The target is a ferredoxin, one of the small iron-sulfur proteins that carry electrons. The site lies mostly on its loops, with acidic and hydrophobic side chains from neighbouring helices along the edge. The binder was a helical miniprotein of 92 residues.

Target sequence: MGLKVRVDQDTCTACELCYDRIPEVFKDIGDGIADVVKVDIEDGDERWMNVPEDLADDVQEVADECPSGSIIVEEE

Starting binder sequence: SRRRILRKIIEALRALQRGDVRRARRLKEEVAREFERLSRREPLSRRFKRIVKDFIMFMELYLRDRRRMERIEGGRYFIRVYIRKSEELLNQ

Structure prediction before any mutation:
Amino acid sequence: MGLKVRVDQDTCTACELCYDRIPEVFKDIGDGIADVVKVDIEDGDERWMNVPEDLADDVQEVADECPSGSIIVEEE
Amino acid sequence: SRRRILRKIIEALRALQRGDVRRARRLKEEVAREFERLSRREPLSRRFKRIVKDFIMFMELYLRDRRRMERIEGGRYFIRVYIRKSEELLNQ
Repeated sequence: MGLKVRVDQDTCTACELCYDRIPEVFKDIGDGIADVVKVDIEDGDERWMNVPEDLADDVQEVADECPSGSIIVEEE
Repeated sequence: SRRRILRKIIEALRALQRGDVRRARRLKEEVAREFERLSRREPLSRRFKRIVKDFIMFMELYLRDRRRMERIEGGRYFIRVYIRKSEELLNQ
């Protein structure tokens, strides 16, 4: 089963955890706010990246560790 | 003043590192009041406003679920990062 991930940039507190831990998936867009490194699925304002299978557990972990819950993971 | 607010943010975050949540709560309340007053009287940079707003939001999350915030890595990351960001702005 595949996962997709996006960042809710309105709630992101710029703690730097996600892209410090997983730079293959997340990046700093200039003010510490996170975004995905590439967009595989665009649904309105939602910019989703397909999560590489070997990074799925790591991505779910950083989502759980995000203070504001700004990393949104969904199954595809 | 702007500098006083930044010093209180740093002190509040360091208080959390030492487990002194009561002091951090008091300082957060002071920061919120002083920021509101300052923002009505003078223009403030985008970076300064962002630091204050992020700090206040983090403190609200922390006070609602202290146990979770002390457990998760993102909580410790935020504290370290925002002490650094606040110190950087003080030195400009």

All structures and binding outcomes here are computed predictions, with no affinity measurements behind them.

At the start, the binder's third helix lay against the target's Cys12, Thr13, Ile33, Pro67 and Ser68. Its fourth helix and the following loop met the target's Asp64 to Pro67, while its fifth helix ran from Glu65 across Thr13 to Arg21. Each trial made one change to the working design, the best so far, and was judged against it.

The first trial made the change I72M in the binder's loop, where isoleucine rested against the target's Glu65 and Pro67. The predicted effect was negative. Methionine reached the same residues, but the binder's Phe58 left Pro67, and its Arg68 lost backbone hydrogen bonds to the target's Asp64 and Cys66. A longer, more flexible side chain may have supported this region less well.

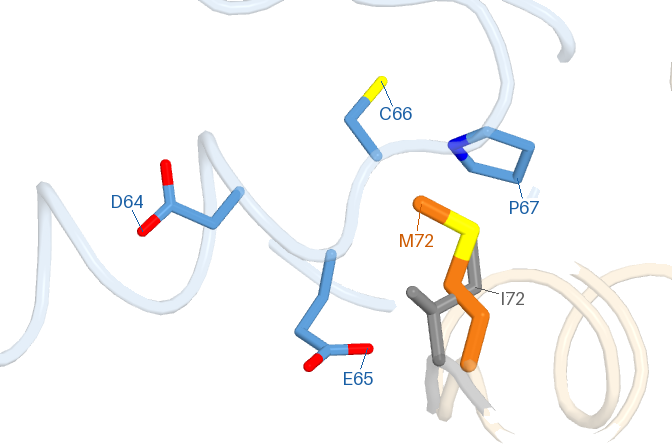
I72M beside the target's Asp64 to Pro67, with the old side chain in gray, the new one in orange and target residues in blue. Each close-up shows one of several predicted models, with close polar atoms joined by dashes; the discussion ignores those that don't recur across predictions.

G74I added a branched side chain near the start of the fifth helix, where glycine formed a backbone-to-backbone hydrogen bond with the target's Glu65. This was predicted to weaken binding greatly, and no reliable bound arrangement emerged. Such a close approach of two backbones probably left no room for isoleucine.

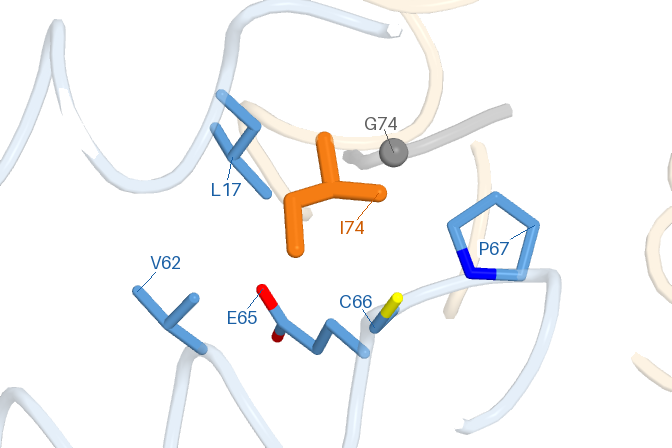
G74I with the target's Leu17, Val62 and Glu65 to Pro67.

Further along that helix, Y82L replaced a tyrosine that hydrogen-bonded to the backbone of the target's Thr13. Binding was predicted to weaken. Leucine made no lasting contact with the target, presumably because it is shorter and has no hydroxyl to offer the loop.

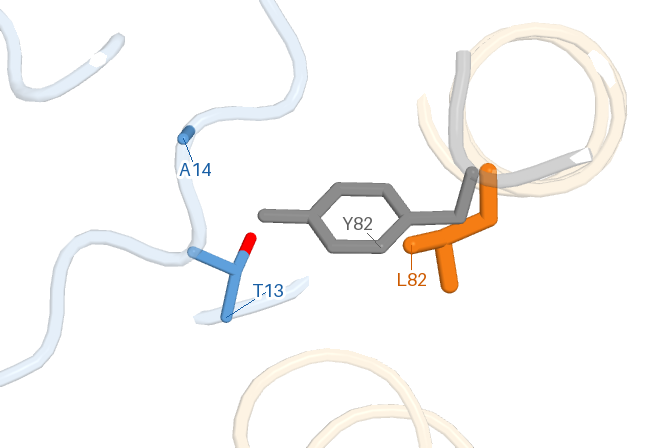
Y82L near the target's Thr13 and Ala14.

I72Q put a polar amide in place of the isoleucine lying on the target's Glu65 and Pro67. The change had a negative predicted effect, and the binder could not be placed with confidence. No contacts were available to explain this, although a flexible polar chain seems a poor partner for a proline ring.

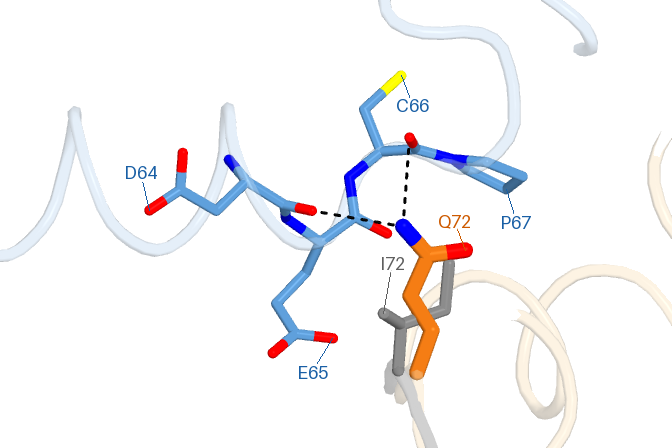
I72Q alongside the target's Asp64 to Pro67.

In the third helix, D54S altered an aspartate that only grazed the target's Cys12, Thr13 and Ala14. The predicted effect was strongly positive. Serine hydrogen-bonded to the Thr13 backbone, while the binder's Met57 gained contact with Thr11 and its Leu61 with Pro67. The binder's Tyr82 moved its hydrogen bond from Thr13 to Ala14, and its Ile72 and Arg84 let go of Pro67 and Glu16, respectively. A small, neutral hydrogen-bond donor probably suited this loop better than a negative charge facing an acidic protein. D54S entered the working design.

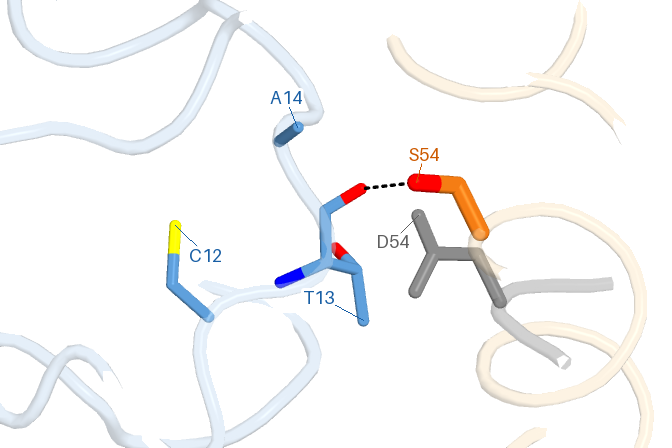
D54S facing the target's Cys12, Thr13 and Ala14.

F78E introduced a charge into the fifth helix, where phenylalanine covered the target's Thr13 and Cys15. A large weakening of binding was predicted. Glutamate hydrogen-bonded to Thr13 and still touched Cys15, but the binder's Ser54 lost its bond to Thr13 and its Arg50 left Ile33. The cost of partly burying a carboxylate probably outweighed the new bond.

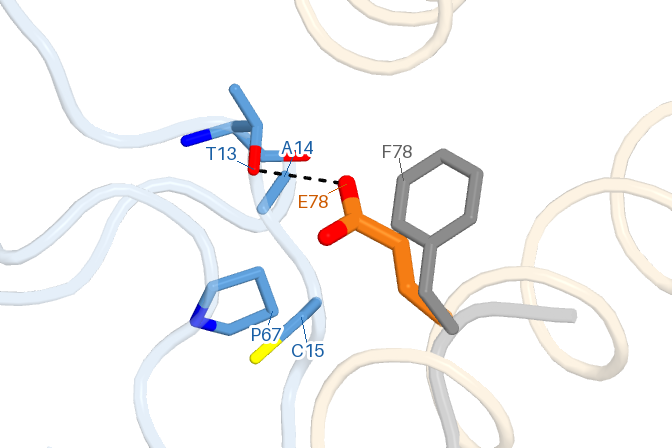
F78E with the target's Thr13, Ala14, Cys15 and Pro67.

F78S exchanged the same ring, still lying on the target's Thr13 and Cys15, for a small hydroxyl side chain. This was predicted to strengthen binding. Serine itself hardly reached Cys15 and Pro67. However, the binder's Ile72 returned to Pro67, and its Tyr82 left Ala14 to bond with both the backbone and side chain of Thr13. Removing bulk without adding charge may have let these neighbours settle. The working design now carried D54S and F78S.

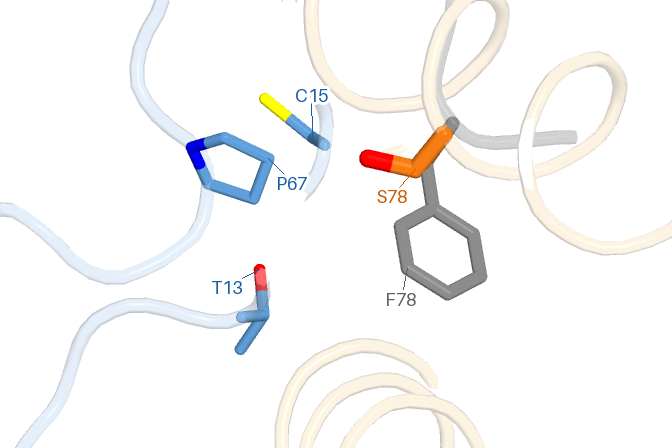
F78S with the target's Thr13, Cys15 and Pro67.

Y82Q replaced the tyrosine that now held the target's Thr13 by backbone and side chain. The predicted effect was negative. Glutamine found no steady partner, and the binder's Ile72 and Glu73 lost some packing. As with leucine, the replacement probably lacked the reach of a hydroxyl held out on a rigid ring.

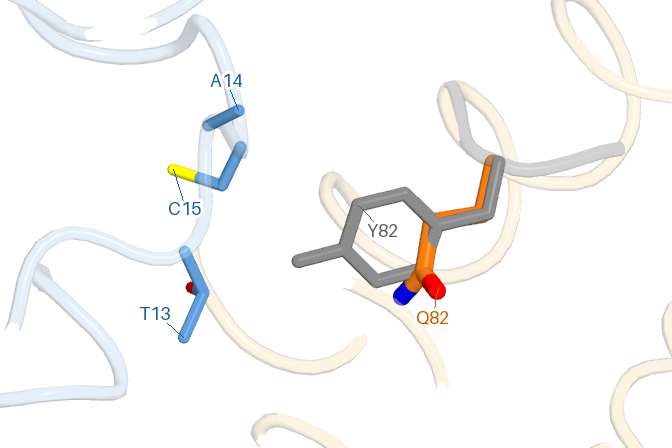
Y82Q near the target's Thr13, Ala14 and Cys15.

I72N placed a short amide where isoleucine contacted the target's Glu65 and Pro67. Weaker binding was predicted. Asparagine stayed against Glu65 and hydrogen-bonded to its backbone, but it left Pro67, and the binder's Arg68 lost its bond to Cys66. The polar contact apparently did not repay the loss of hydrophobic fit.

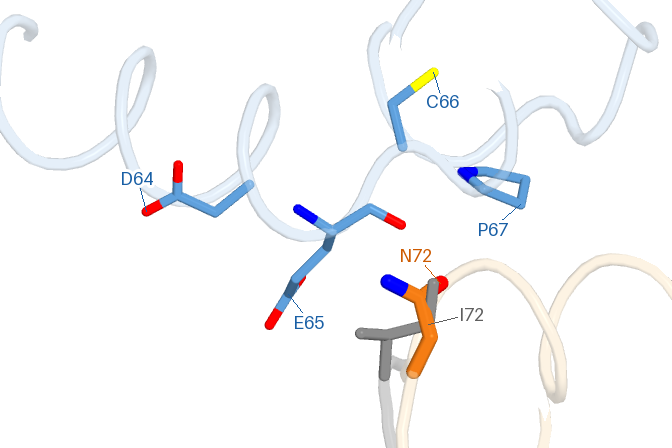
I72N beside the target's Asp64 to Pro67.

F58I changed a third-helix phenylalanine that by now only brushed the target's Thr13. Its predicted effect was negative. Isoleucine packed against Thr13 and Pro67, and the binder's Leu61 also reached Pro67, although its Arg50 lost packing against Asp31. These contacts do not readily explain the result; fuller packing was no guarantee of improvement.

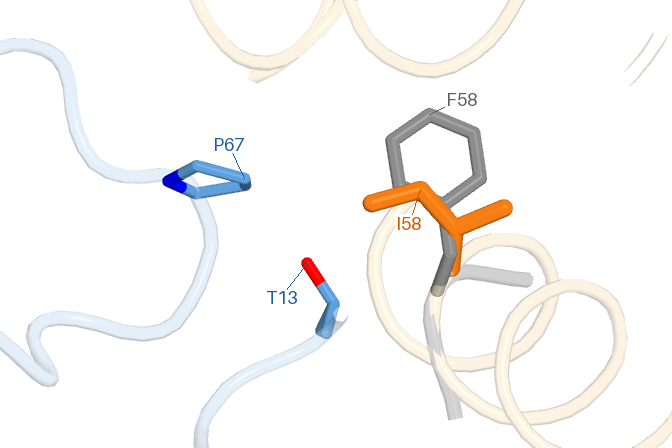
F58I with the target's Thr13 and Pro67.

In the fourth helix, M69Y substituted an aromatic ring for a methionine resting on the target's Pro67. The change was predicted to weaken binding sharply. Tyrosine kept that contact and added a hydrogen bond to the proline's backbone. Meanwhile the binder's Arg68 lost its bond to Cys66, Ile72 left Pro67, and Glu73 left Leu17. The rigid ring may have displaced neighbours that methionine could accommodate.

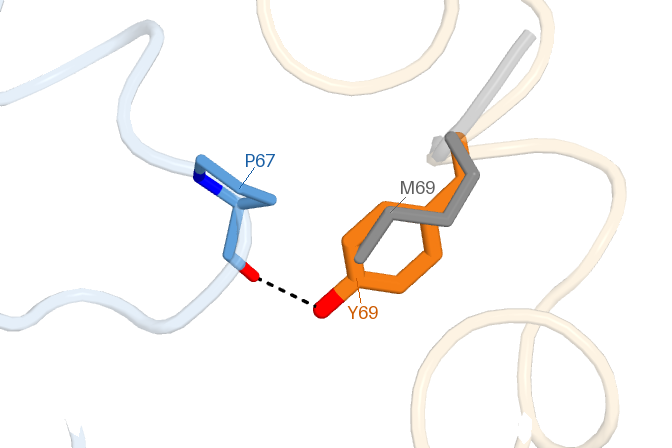
M69Y against the target's Pro67.

R50Y replaced a third-helix arginine that lay along the target's Asp31 and Ile33 and formed a salt bridge with Asp31. The predicted effect was strongly negative. Tyrosine retained only the packing on Asp31, and the binder's Ser54 lost its hydrogen bond to Thr13. Arginine probably suited this spot because it combines a long hydrocarbon stem with a positive tip.

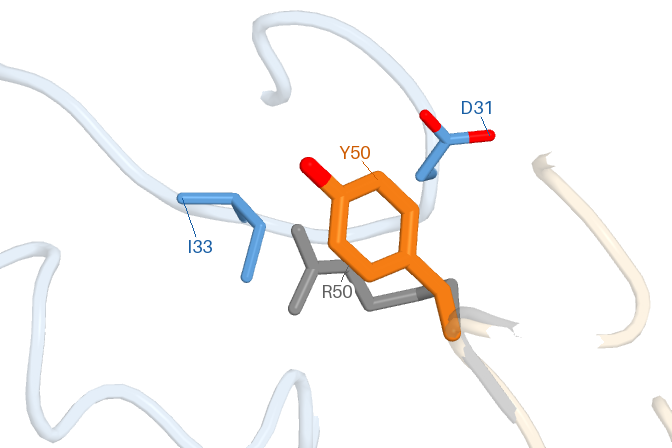
R50Y with the target's Asp31 and Ile33.

E73Y altered the glutamate at the head of the fifth helix. That residue touched the target's Leu17 and Glu65, formed a salt bridge with Arg21, and hydrogen-bonded to Glu65 through its own backbone. Binding was predicted to become much weaker, and the model gave no dependable placement of the binder. Lost charge pairing and added bulk were both plausible causes.

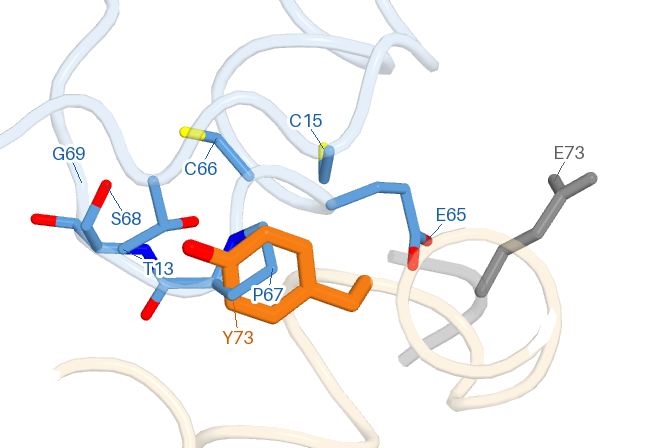
E73Y laid onto the earlier design's pose, with the target's Thr13, Cys15 and Glu65 to Gly69.

Y82H put a smaller polar ring in place of the tyrosine bonded to the backbone and side chain of the target's Thr13. The predicted effect was markedly negative. Histidine kept only the backbone bond. Despite some new contacts elsewhere, the binder's Ser54 lost its bond to Thr13, Arg50 its salt bridge with Asp31, and Ile72 its contact with Pro67. Reaching the loop with a shorter ring may have shifted the whole binder.

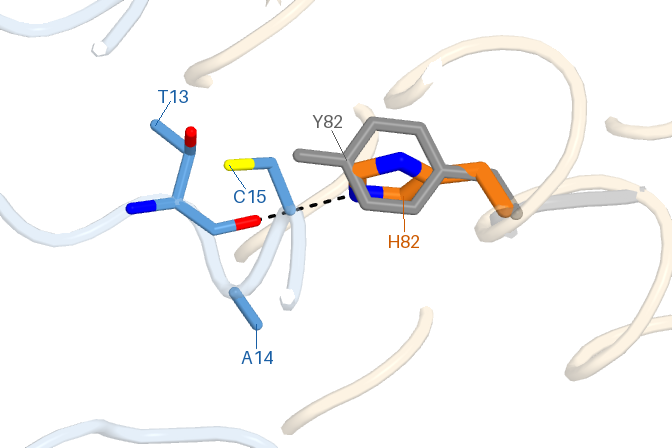
Y82H near the target's Thr13, Ala14 and Cys15.

E73D shortened the glutamate that paired with the target's Arg21 and touched Leu17 and Glu65. Although chemically conservative, it was predicted to weaken binding greatly. Aspartate preserved the salt bridge and the backbone hydrogen bond, but it lost Leu17 and brought its negative charge close to Glu65. Glutamate's extra carbon probably provided packing while keeping the like charges apart.

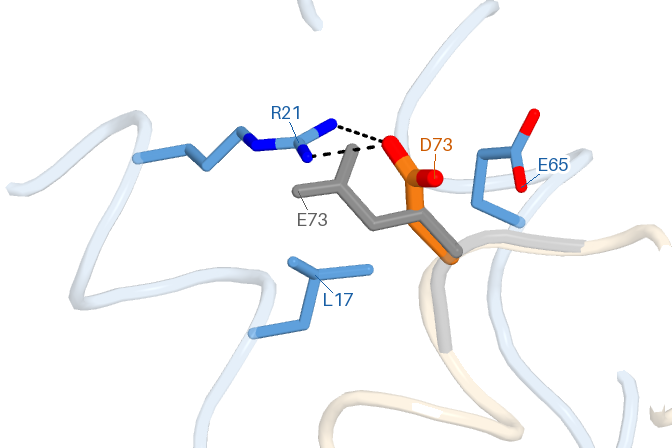
E73D among the target's Leu17, Arg21 and Glu65.

I72V trimmed one carbon from the isoleucine on the target's Glu65 and Pro67. Predicted binding was essentially unchanged, and the working design kept isoleucine. Valine contacted only Glu65, with no losses elsewhere. This suggested that a compact, branched hydrophobic shape mattered more here than touching Pro67 itself.

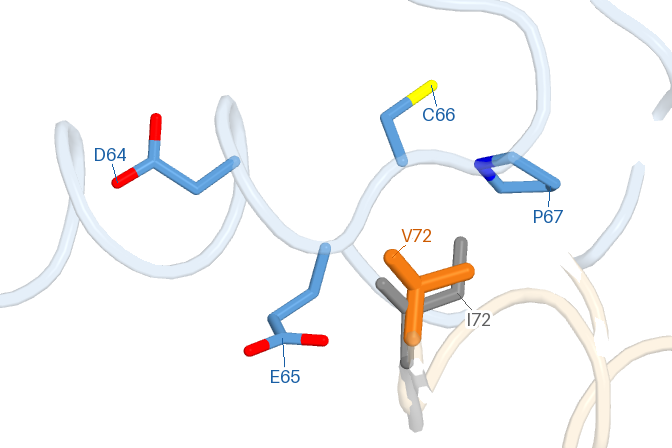
I72V beside the target's Asp64 to Pro67.

S54M installed a long hydrophobic side chain where serine hydrogen-bonded to the backbone of the target's Thr13. A strongly negative effect was predicted. Methionine packed on Thr13 and Ala14 but could not replace the hydrogen bond, and the binder's Tyr82 lost its bond to the Thr13 side chain. Together with the aspartate result, this pointed to a position suited to a small, uncharged polar group.

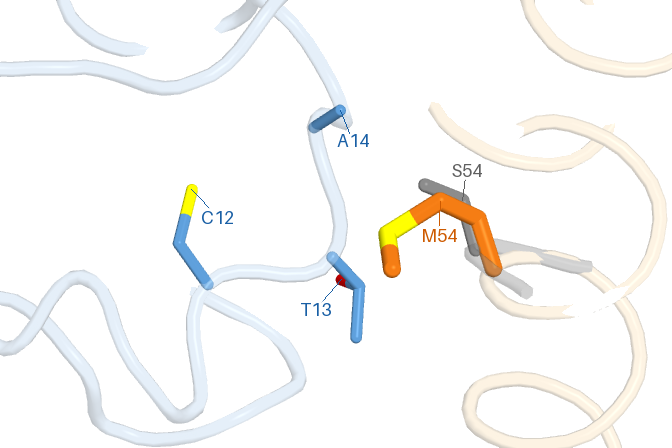
S54M facing the target's Cys12, Thr13 and Ala14.

Y77Q changed a fifth-helix tyrosine that lay across the target's Glu16, Leu17 and Asp20 and hydrogen-bonded to Asp20. The predicted effect was about neutral, and the change was not kept. Glutamine preserved the Leu17 contact and the Asp20 bond and added a bond to the Cys15 backbone. The binder's Ser54 lost its bond to Thr13, however, and its Glu73 lost the salt bridge with Arg21. Gains and losses apparently balanced.

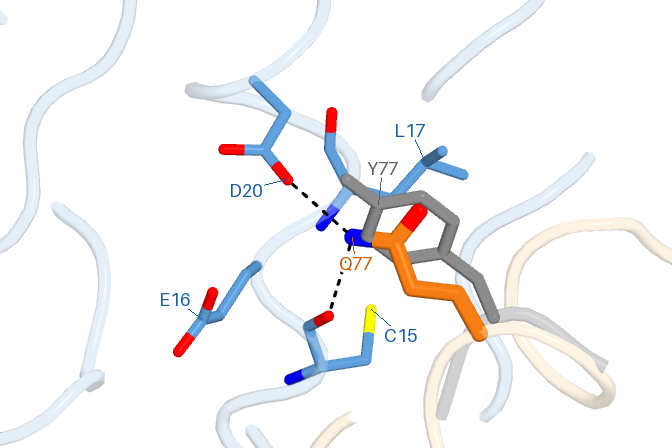
Y77Q with the target's Cys15, Glu16, Leu17 and Asp20.

I72S reduced the isoleucine against the target's Glu65 and Pro67 to a small polar residue. This was predicted to weaken binding severely. Serine scarcely touched Glu65, and the binder's Ser54, Arg68 and Glu73 lost contacts with Thr13, Cys66 and Leu17, respectively. Without a branched hydrophobic side chain, the loop probably gave the surrounding interface too little support.

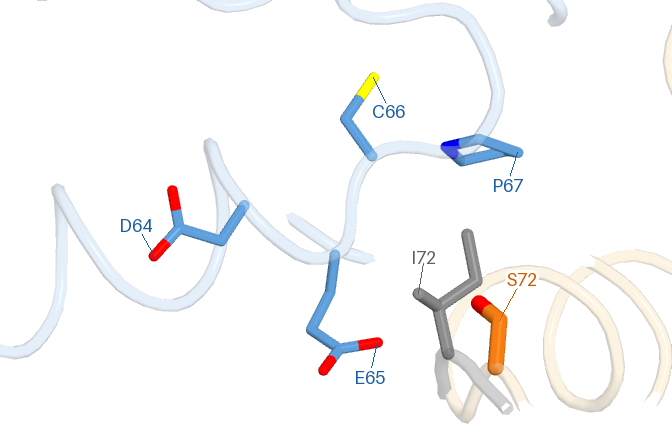
I72S beside the target's Asp64 to Pro67.

The best design overall carried D54S and F78S. It was predicted to bind much more strongly than the starting design, and its interface was modelled with confidence.

Final binder sequence: SRRRILRKIIEALRALQRGDVRRARRLKEEVAREFERLSRREPLSRRFKRIVKSFIMFMELYLRDRRRMERIEGGRYSIRVYIRKSEELLNQ

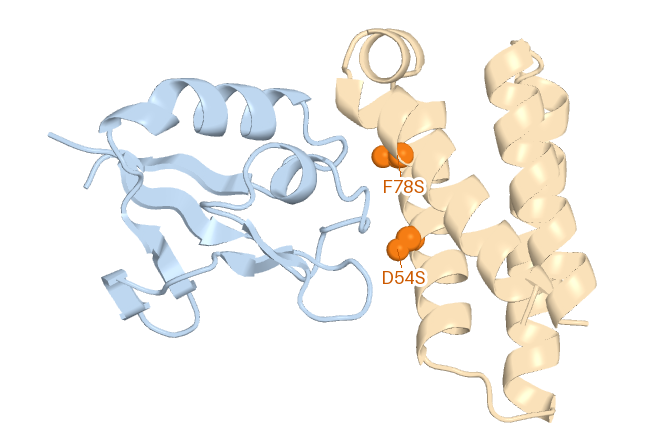
The final complex, with the target in pale blue, the binder in pale orange and the side chains that differ from the start as orange spheres.

Around the target's Thr13, the predictions favored precise hydrogen bonding with little crowding. That meant serine at binder position 54, a small neutral residue at 78, and tyrosine at 82, where leucine, glutamine and histidine all fell short. Acidic side chains at 54 or 78, and methionine at 54, were best avoided.

Along the target's Glu65 to Pro67, they favored a close fit: flexible methionine over tyrosine at binder position 69, isoleucine or valine at 72, and glycine at 74 to let the backbones meet. Polar residues and methionine fared poorly at 72. The binder's Arg68 bonded to the backbone of this stretch, though it was never varied.

At the charged edges, the predictions favored arginine at binder position 50 opposite the target's Asp31, and full-length glutamate at 73 opposite Arg21. The binder's Arg46 also paired with Asp31, and its Arg84 and Lys85 with Glu16, but these went untested. Position 77 accepted either tyrosine or glutamine as a partner for the target's Asp20, while 58 did better with phenylalanine than isoleucine. Throughout, a new local contact was seldom worth having if it disturbed the contacts around it.